# Minibinder swaps against a Thermoprotei DNA polymerase beta domain

The target is the DNA polymerase beta domain protein region from Thermoprotei.

Target sequence: MVDSRLKLLREWKKVVQVFASIVKMLYPESEVYLFGGAAEKRLTVLSDIDVMVVLRERVTPEKRVEVIARIWETLEKAGIPPYYPLEIHVVDPKTLEEYKRRGAKLIKLA

Starting binder: SHEAGVRALAERALREMQAAYRAYPENRYVPLAPYYKLIREIFKHLFRQGADYAVSGRLRVEDGRLRLRIEAVNEAGERIVVSLRSQ

The two are predicted to dock like this:
Amino acid sequence: MVDSRLKLLREWKKVVQVFASIVKMLYPESEVYLFGGAAEKRLTVLSDIDVMVVLRERVTPEKRVEVIARIWETLEKAGIPPYYPLEIHVVDPKTLEEYKRRGAKLIKLA
Amino acid sequence: SHEAGVRALAERALREMQAAYRAYPENRYVPLAPYYKLIREIFKHLFRQGADYAVSGRLRVEDGRLRLRIEAVNEAGERIVVSLRSQ
């Protein structure tokens, strides 16, 4: 029973806190949120855990790729399995405000 | 087979990685974002097939081309290894 998806999801709150800590270490001026199914308490065994990283600048496709890669490299070095079901969304403040305006449930992690 | 499914996913993802690599010529780093996405998709794919594998791999640039290796291992020690090289 190697890393079953159900077993991985039992510890998701701890993983999300590690994620938030790593993001703040790499990008101190960022904000980190939980959203989607996890924030709305509707996770299933096939769900990804949606997390949002809000940078204080505009996010180009190139910047998004760089940020996601750096975060995953650091997560993997910290012992988080690279197959862990995190979906990382890197956005700017304008996109964050759009989510808020649409009534999305956002839980601030850092 | 599980290997056939993993290979198909890896082949598709390698085309995406190659496109990303070519689109960002100042990017001296391996296109790791689509690589990590692939790792998670392979895990999810195998899980949906009733197989619980730990998935890992490596993505490198060799002579201007991408080389991708995927490994998946279950509790019984059975291995799936897929090695691909971009054009």

All structures and binding outcomes here are predictions from modeled interfaces, not measurements.

## Y36W + Y53H

With Y36W + Y53H, the binder is predicted to bind far worse than the starting design, our baseline. Binder Tyr36, on helix 2, lies against target Trp72, Glu73 and Pro82 and hydrogen-bonds to Glu76, while loop residue Tyr53 only grazes target Val2. The variant has no reliable pose. Tryptophan may fit poorly at 36, though either swap could be responsible.

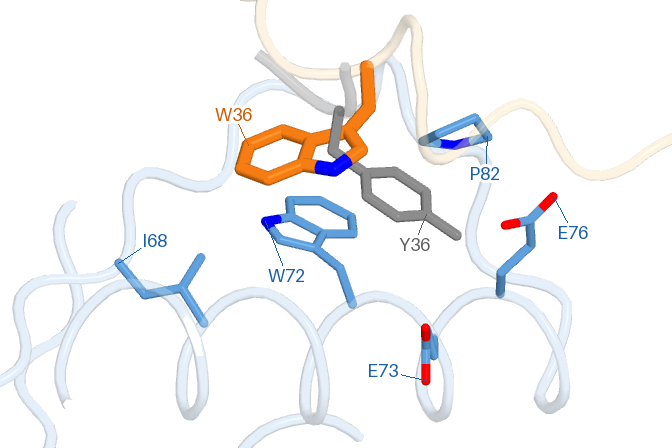
Y36W near target Trp72, Glu73, Glu76 and Pro82, with the old side chain gray, the new one orange and target residues blue. These views use one predicted model apiece and draw its polar contacts as dashes; the text counts only contacts that most of the models share.

## D52K

D52K ranks far lower than the baseline. The binder's loop residue Asp52 rests on target Ser4 and hydrogen-bonds to its backbone. Lysine cannot be placed with confidence, but it plausibly loses that bond and brings positive charge near target Arg5.

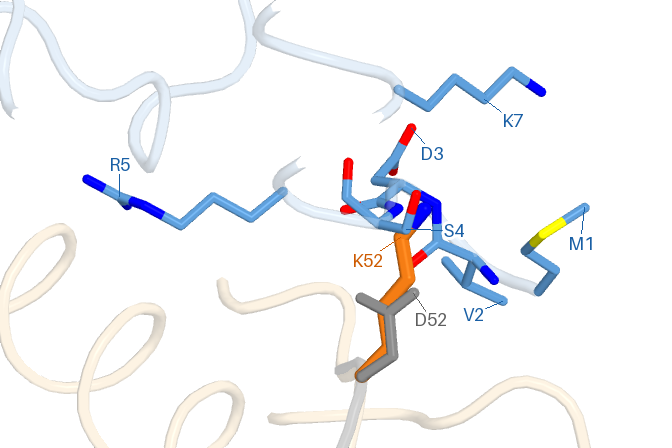
D52K overlaid on the earlier pose, near target Ser4, Arg5 and Lys7.

## A33D + R40Y

Predicted binding is much worse for A33D + R40Y, both on helix 2. Binder Ala33 touches target Val65 and Ile68, a greasy spot for a charge. Binder Arg40 lies along target Trp72, Tyr83 and Tyr84, bonds to the Leu86 backbone and forms a salt bridge with Glu87, which tyrosine cannot do. No dependable pose emerges, and both swaps are suspects.

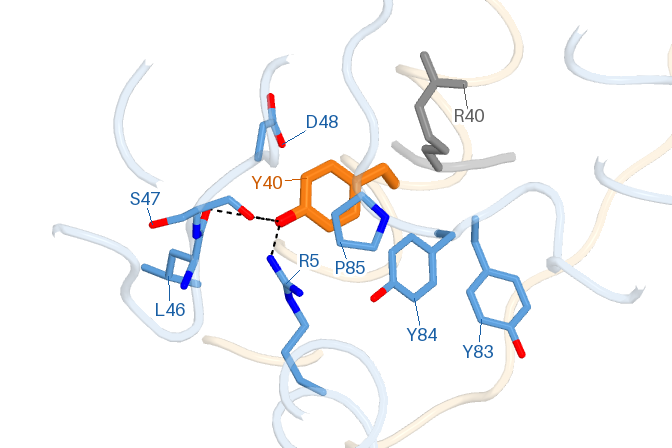
R40Y near target Asp48, Tyr83, Tyr84 and Pro85.

## A33W + A54L

A33W + A54L ranks about level with the baseline, which stays. The pose shifts, and Trp33 meets target Ile68, Ala69 and Trp72. On strand 1, Leu54 touches target Met1 instead of Val2 and Tyr83. Binder Tyr24 gains contacts with target Glu62, Val65 and Glu66, but Leu32 loses target Glu73 and Tyr36 loses Trp72 and Glu76. The gains and losses seem to cancel.

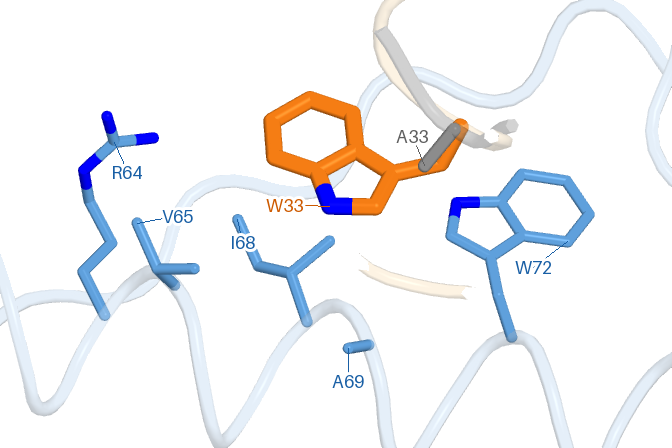
A33W near target Ile68, Ala69 and Trp72, with the old binder overlaid on the new pose.

## E75R

The E75R design falls far lower in the ranking. Binder Glu75 sits in a loop against target Val2, and the arginine version yields no trustworthy pose. A negative charge may suit the target's nearby amino terminus, but the contacts alone don't explain the drop.

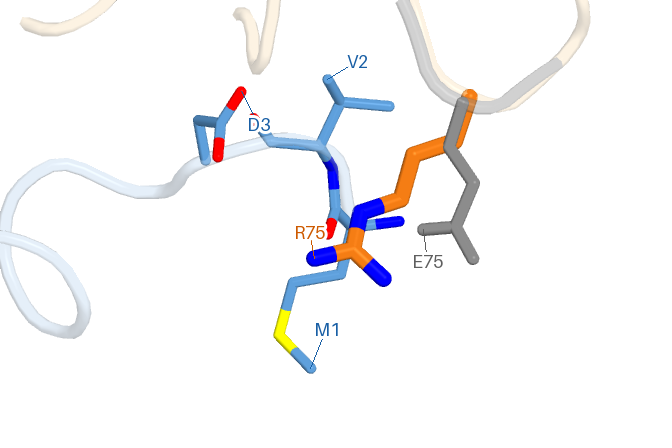
E75R overlaid on the earlier pose, near target Met1, Val2 and Asp3.

## E75I

E75I is predicted to bind worse than the baseline. Isoleucine looks like a natural partner for target Val2, yet the pose is again uncertain. Since a neutral replacement also loses, glutamate itself may contribute something here.

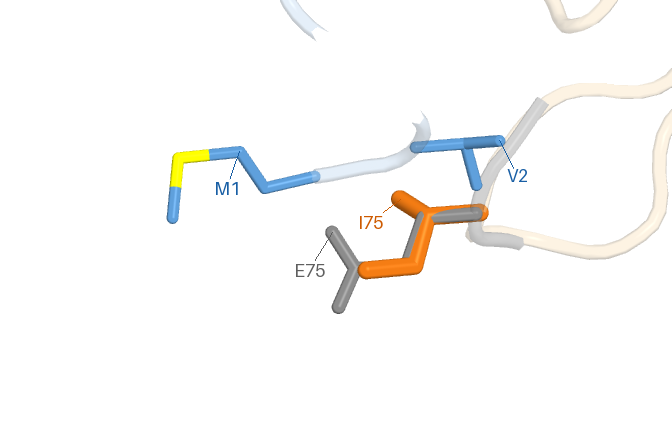
E75I overlaid on the earlier pose, near target Met1 and Val2.

## Y36F + D52E

Y36F + D52E is predicted to bind far better and becomes the baseline. Phe36 gives up the hydrogen bond to target Glu76 but keeps its ring against Trp72, Glu73 and Pro82. The longer Glu52 still touches target Ser4 and now bonds to the Arg5 backbone.

Elsewhere, binder Asn27 gains hydrogen bonds to target Glu62 and Glu66, and Arg28 gains a salt bridge with Glu73. Binder Leu32, Ala33 and Phe47 lose their packing with target Glu73, Ile68 and Val45, respectively. The pair may seat the binder better overall, but neither swap can take sole credit.

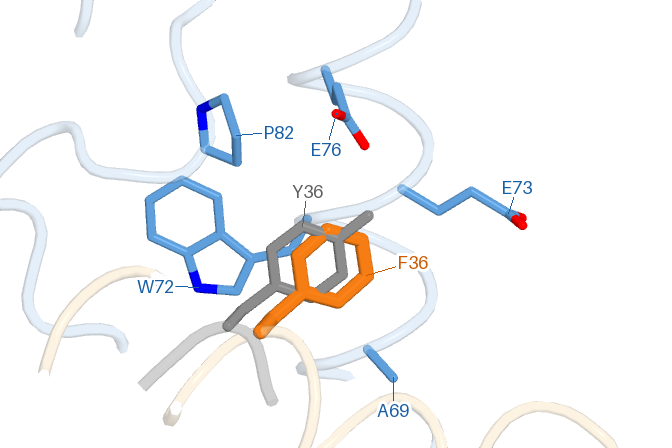
Y36F near target Trp72, Glu73, Glu76 and Pro82.

## F36W

Against the new baseline, F36W ranks far lower. The binder adopts a different pose, with Trp36 on target Ile68, Ala69 and Trp72, away from Glu73 and Pro82. The double ring is probably too bulky for the original site, which could also account for Y36W + Y53H.

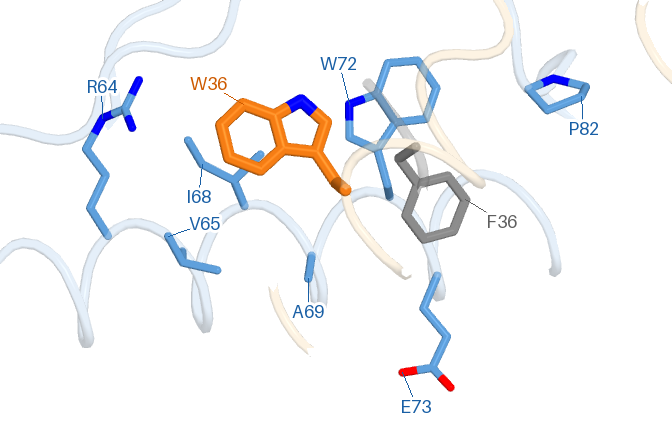
F36W near target Ile68, Ala69, Trp72, Glu73 and Pro82.

## A33Y + N74R

Combining A33Y + N74R makes predicted binding much worse. Binder Ala33 touches target Val65, while Asn74, on strand 2, merely brushes target Val2. The resulting pose is unreliable. Tyrosine might crowd the interface, but Trp33 is tolerated alongside Leu54 in a shifted pose, so size alone is an incomplete explanation.

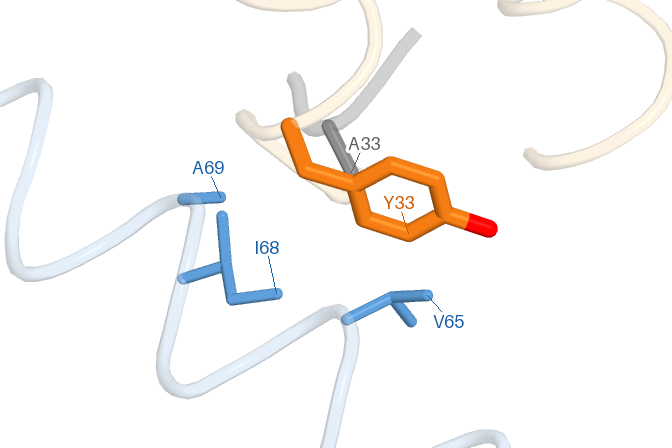
A33Y overlaid on the earlier pose, near target Val65, Ile68 and Ala69.

## R40L + E52D

R40L + E52D ranks well below the baseline, with no settled pose. Binder Arg40 currently lies against target Trp72 and Tyr83, and leucine lacks its reach and its charged tip, which suits aromatic rings. Aspartate at 52 may fall short of the target's Arg5 backbone. The starting design docks with Asp52, however, so Leu40 is a reasonable suspect.

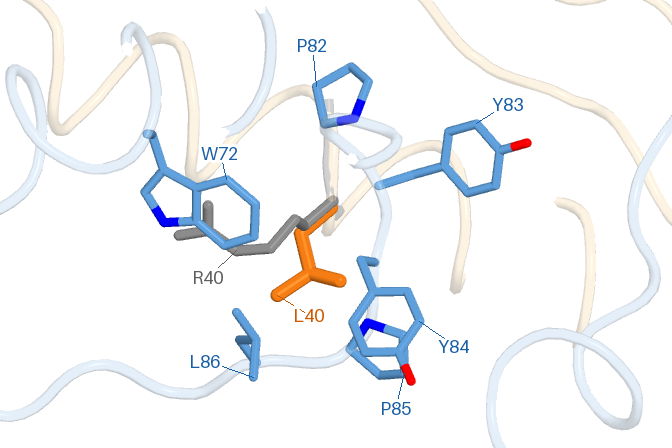
R40L overlaid on the earlier pose, near target Trp72, Tyr83 and Tyr84.

## F43Y + E52R

For F43Y + E52R, the prediction is far worse binding. Binder Phe43, on helix 2, normally sits against target Arg5 and Tyr83. The variant docks differently, putting Tyr43 on target Glu62 and leaving Arg52 without a stable partner. Together with D52K, this suggests that positive charge suits position 52 poorly, though the tyrosine may contribute.

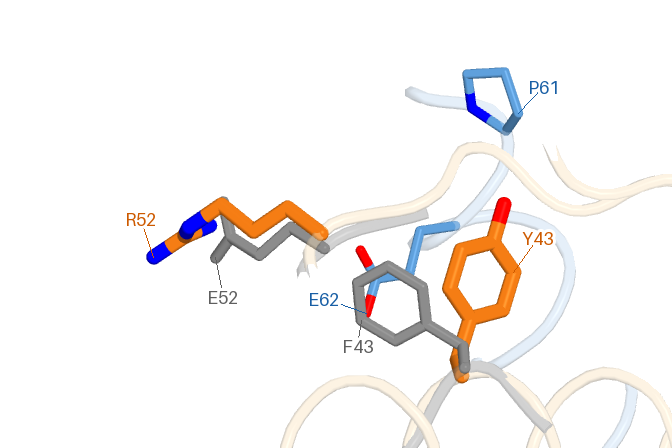
F43Y + E52R with target Pro61 and Glu62, the old binder overlaid on the new pose.

## F36V

F36V ranks much lower and gives no convincing pose. Valine is probably too short to span target Trp72, Glu73 and Pro82 as the phenyl ring does, and its branching is less favorable in a helix. Being hydrophobic is apparently not enough here.

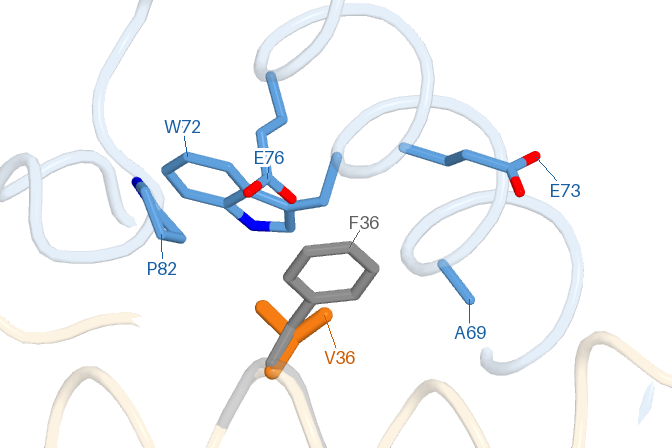
F36V near target Trp72, Glu73 and Pro82.

## Y24N + V55I

The Y24N + V55I design is predicted to bind far worse. The binder's loop residue Tyr24 rests on target Glu62, which Asn24 hardly reaches. On strand 1, Ile55 skims target Pro82 and Tyr83 just as valine does, and binder Phe47 regains target Val45. Losing the tyrosine's packing may matter, but these modest changes don't fully explain so large a drop.

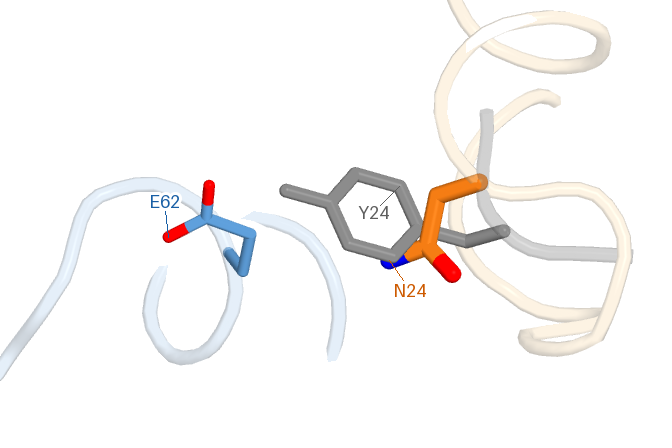
Y24N beside target Glu62.

## R28S + L32E

R28S + L32E lands far lower than the baseline. Serine cannot keep the salt bridge from binder loop residue Arg28 to target Glu73. On helix 2, Leu32 lightly touches target Ala69 and Glu73, so glutamate would add negative charge beside that same acid. Both swaps look electrostatically unfavorable, though no reliable pose confirms it.

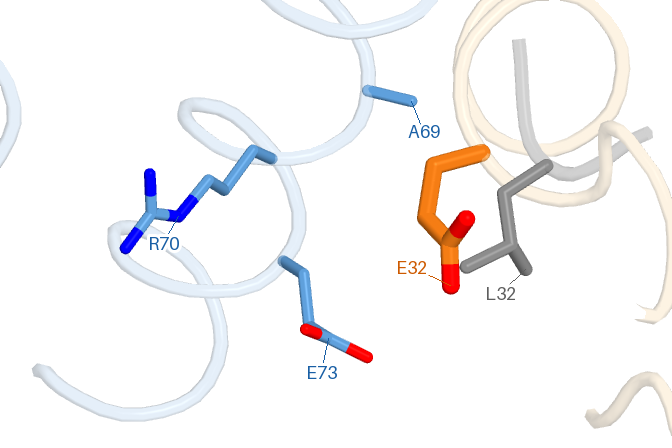
L32E overlaid on the earlier pose, near target Ala69, Arg70 and Glu73.

## V30N + F43L

Predicted binding becomes far worse with V30N + F43L, and the pose is uncertain. Binder Val30, early in helix 2, meets target Val65, a poor partner for polar asparagine. Leucine removes the flat ring that Phe43 presents to target Arg5 and Tyr83. Either loss could be costly.

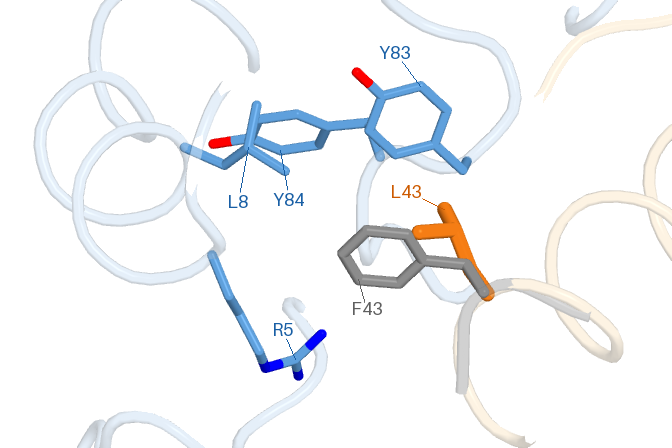
F43L overlaid on the earlier pose, near target Arg5, Leu8 and Tyr83.

## Y29H + V30N

Y29H + V30N also ranks far lower. Binder Tyr29, on helix 2, covers target Glu66, Ala69 and Arg70, whereas the smaller His29 keeps only Glu66. Asn30 has little hold on target Val65. Thinner packing is the likely cause, and since both Asn30 designs carry another swap, its share remains unknown.

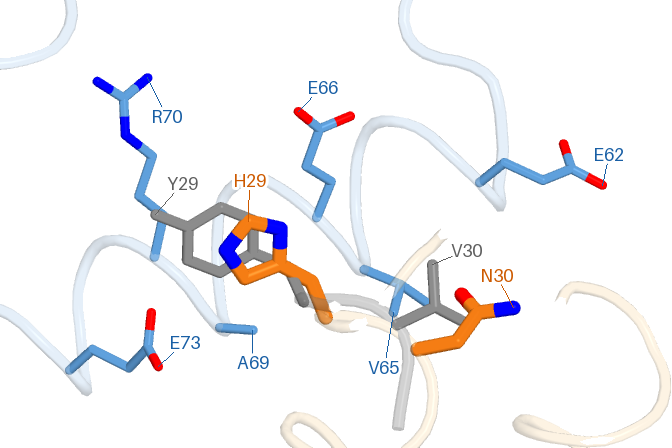
Y29H + V30N near target Val65, Glu66, Ala69 and Arg70.

## F43H

F43H is predicted to bind better and is kept. His43 contacts target Arg5 and Tyr83, as phenylalanine does. Binder Phe47 picks up target Val45 and Val55 settles against Tyr83, although Lys44 comes close to the like-charged target Arg5. A smaller, more polar ring may let its neighbors fit more snugly.

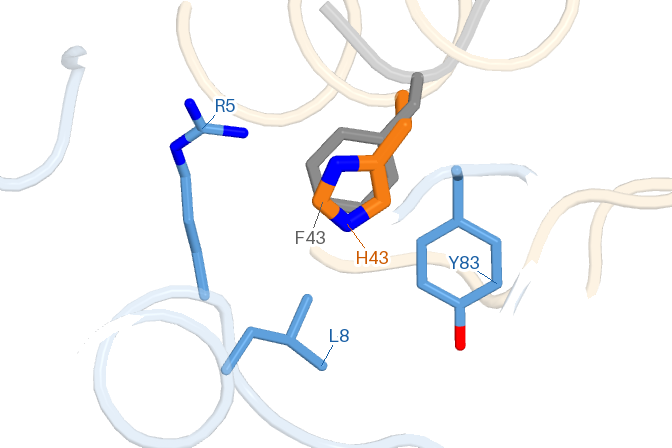
F43H near target Arg5, Leu8 and Tyr83.

## The final design

The best design carries Y36F + F43H + D52E. It ranks far higher than the start, and its predicted interface is confident.

Final binder: SHEAGVRALAERALREMQAAYRAYPENRYVPLAPYFKLIREIHKHLFRQGAEYAVSGRLRVEDGRLRLRIEAVNEAGERIVVSLRSQ

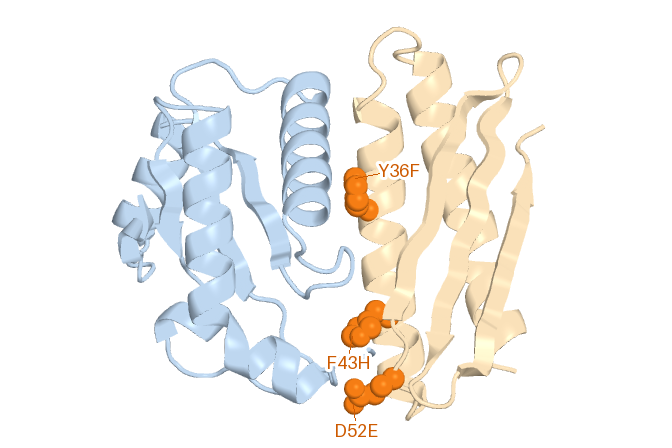
The final complex, with the target pale blue, the binder pale orange and side chains that differ from the start as orange spheres.

## What this target wants

The predictions favor an interface built on binder helix 2. Position 36 suits a single aromatic ring against target Trp72, Glu73 and Pro82, with phenylalanine in the best design and both tryptophan and valine disfavored. Position 43 prefers histidine to phenylalanine against target Arg5 and Tyr83. The best design also retains Arg40 on target Trp72 and Tyr83, Ile39 on Pro82 and Tyr83, and Phe47 on Arg5, Val45 and Leu46.

Near the target's amino terminus, the predictions favor acidic binder loops: glutamate at 52 to meet the Arg5 backbone, and glutamate left in place at 75. Avoid positive charge at either position.

Along the target helix bearing Glu62, Glu66 and Glu73, the favored design offers hydrogen bonds from Asn27, positive charge from Arg28 and broad rings from Tyr24 and Tyr29, while Val30 and Ala33 cover target Val65. Designs that shrink those rings, put asparagine at 30 or add acids at 32 or 33 rank far lower, though that evidence comes entirely from paired swaps.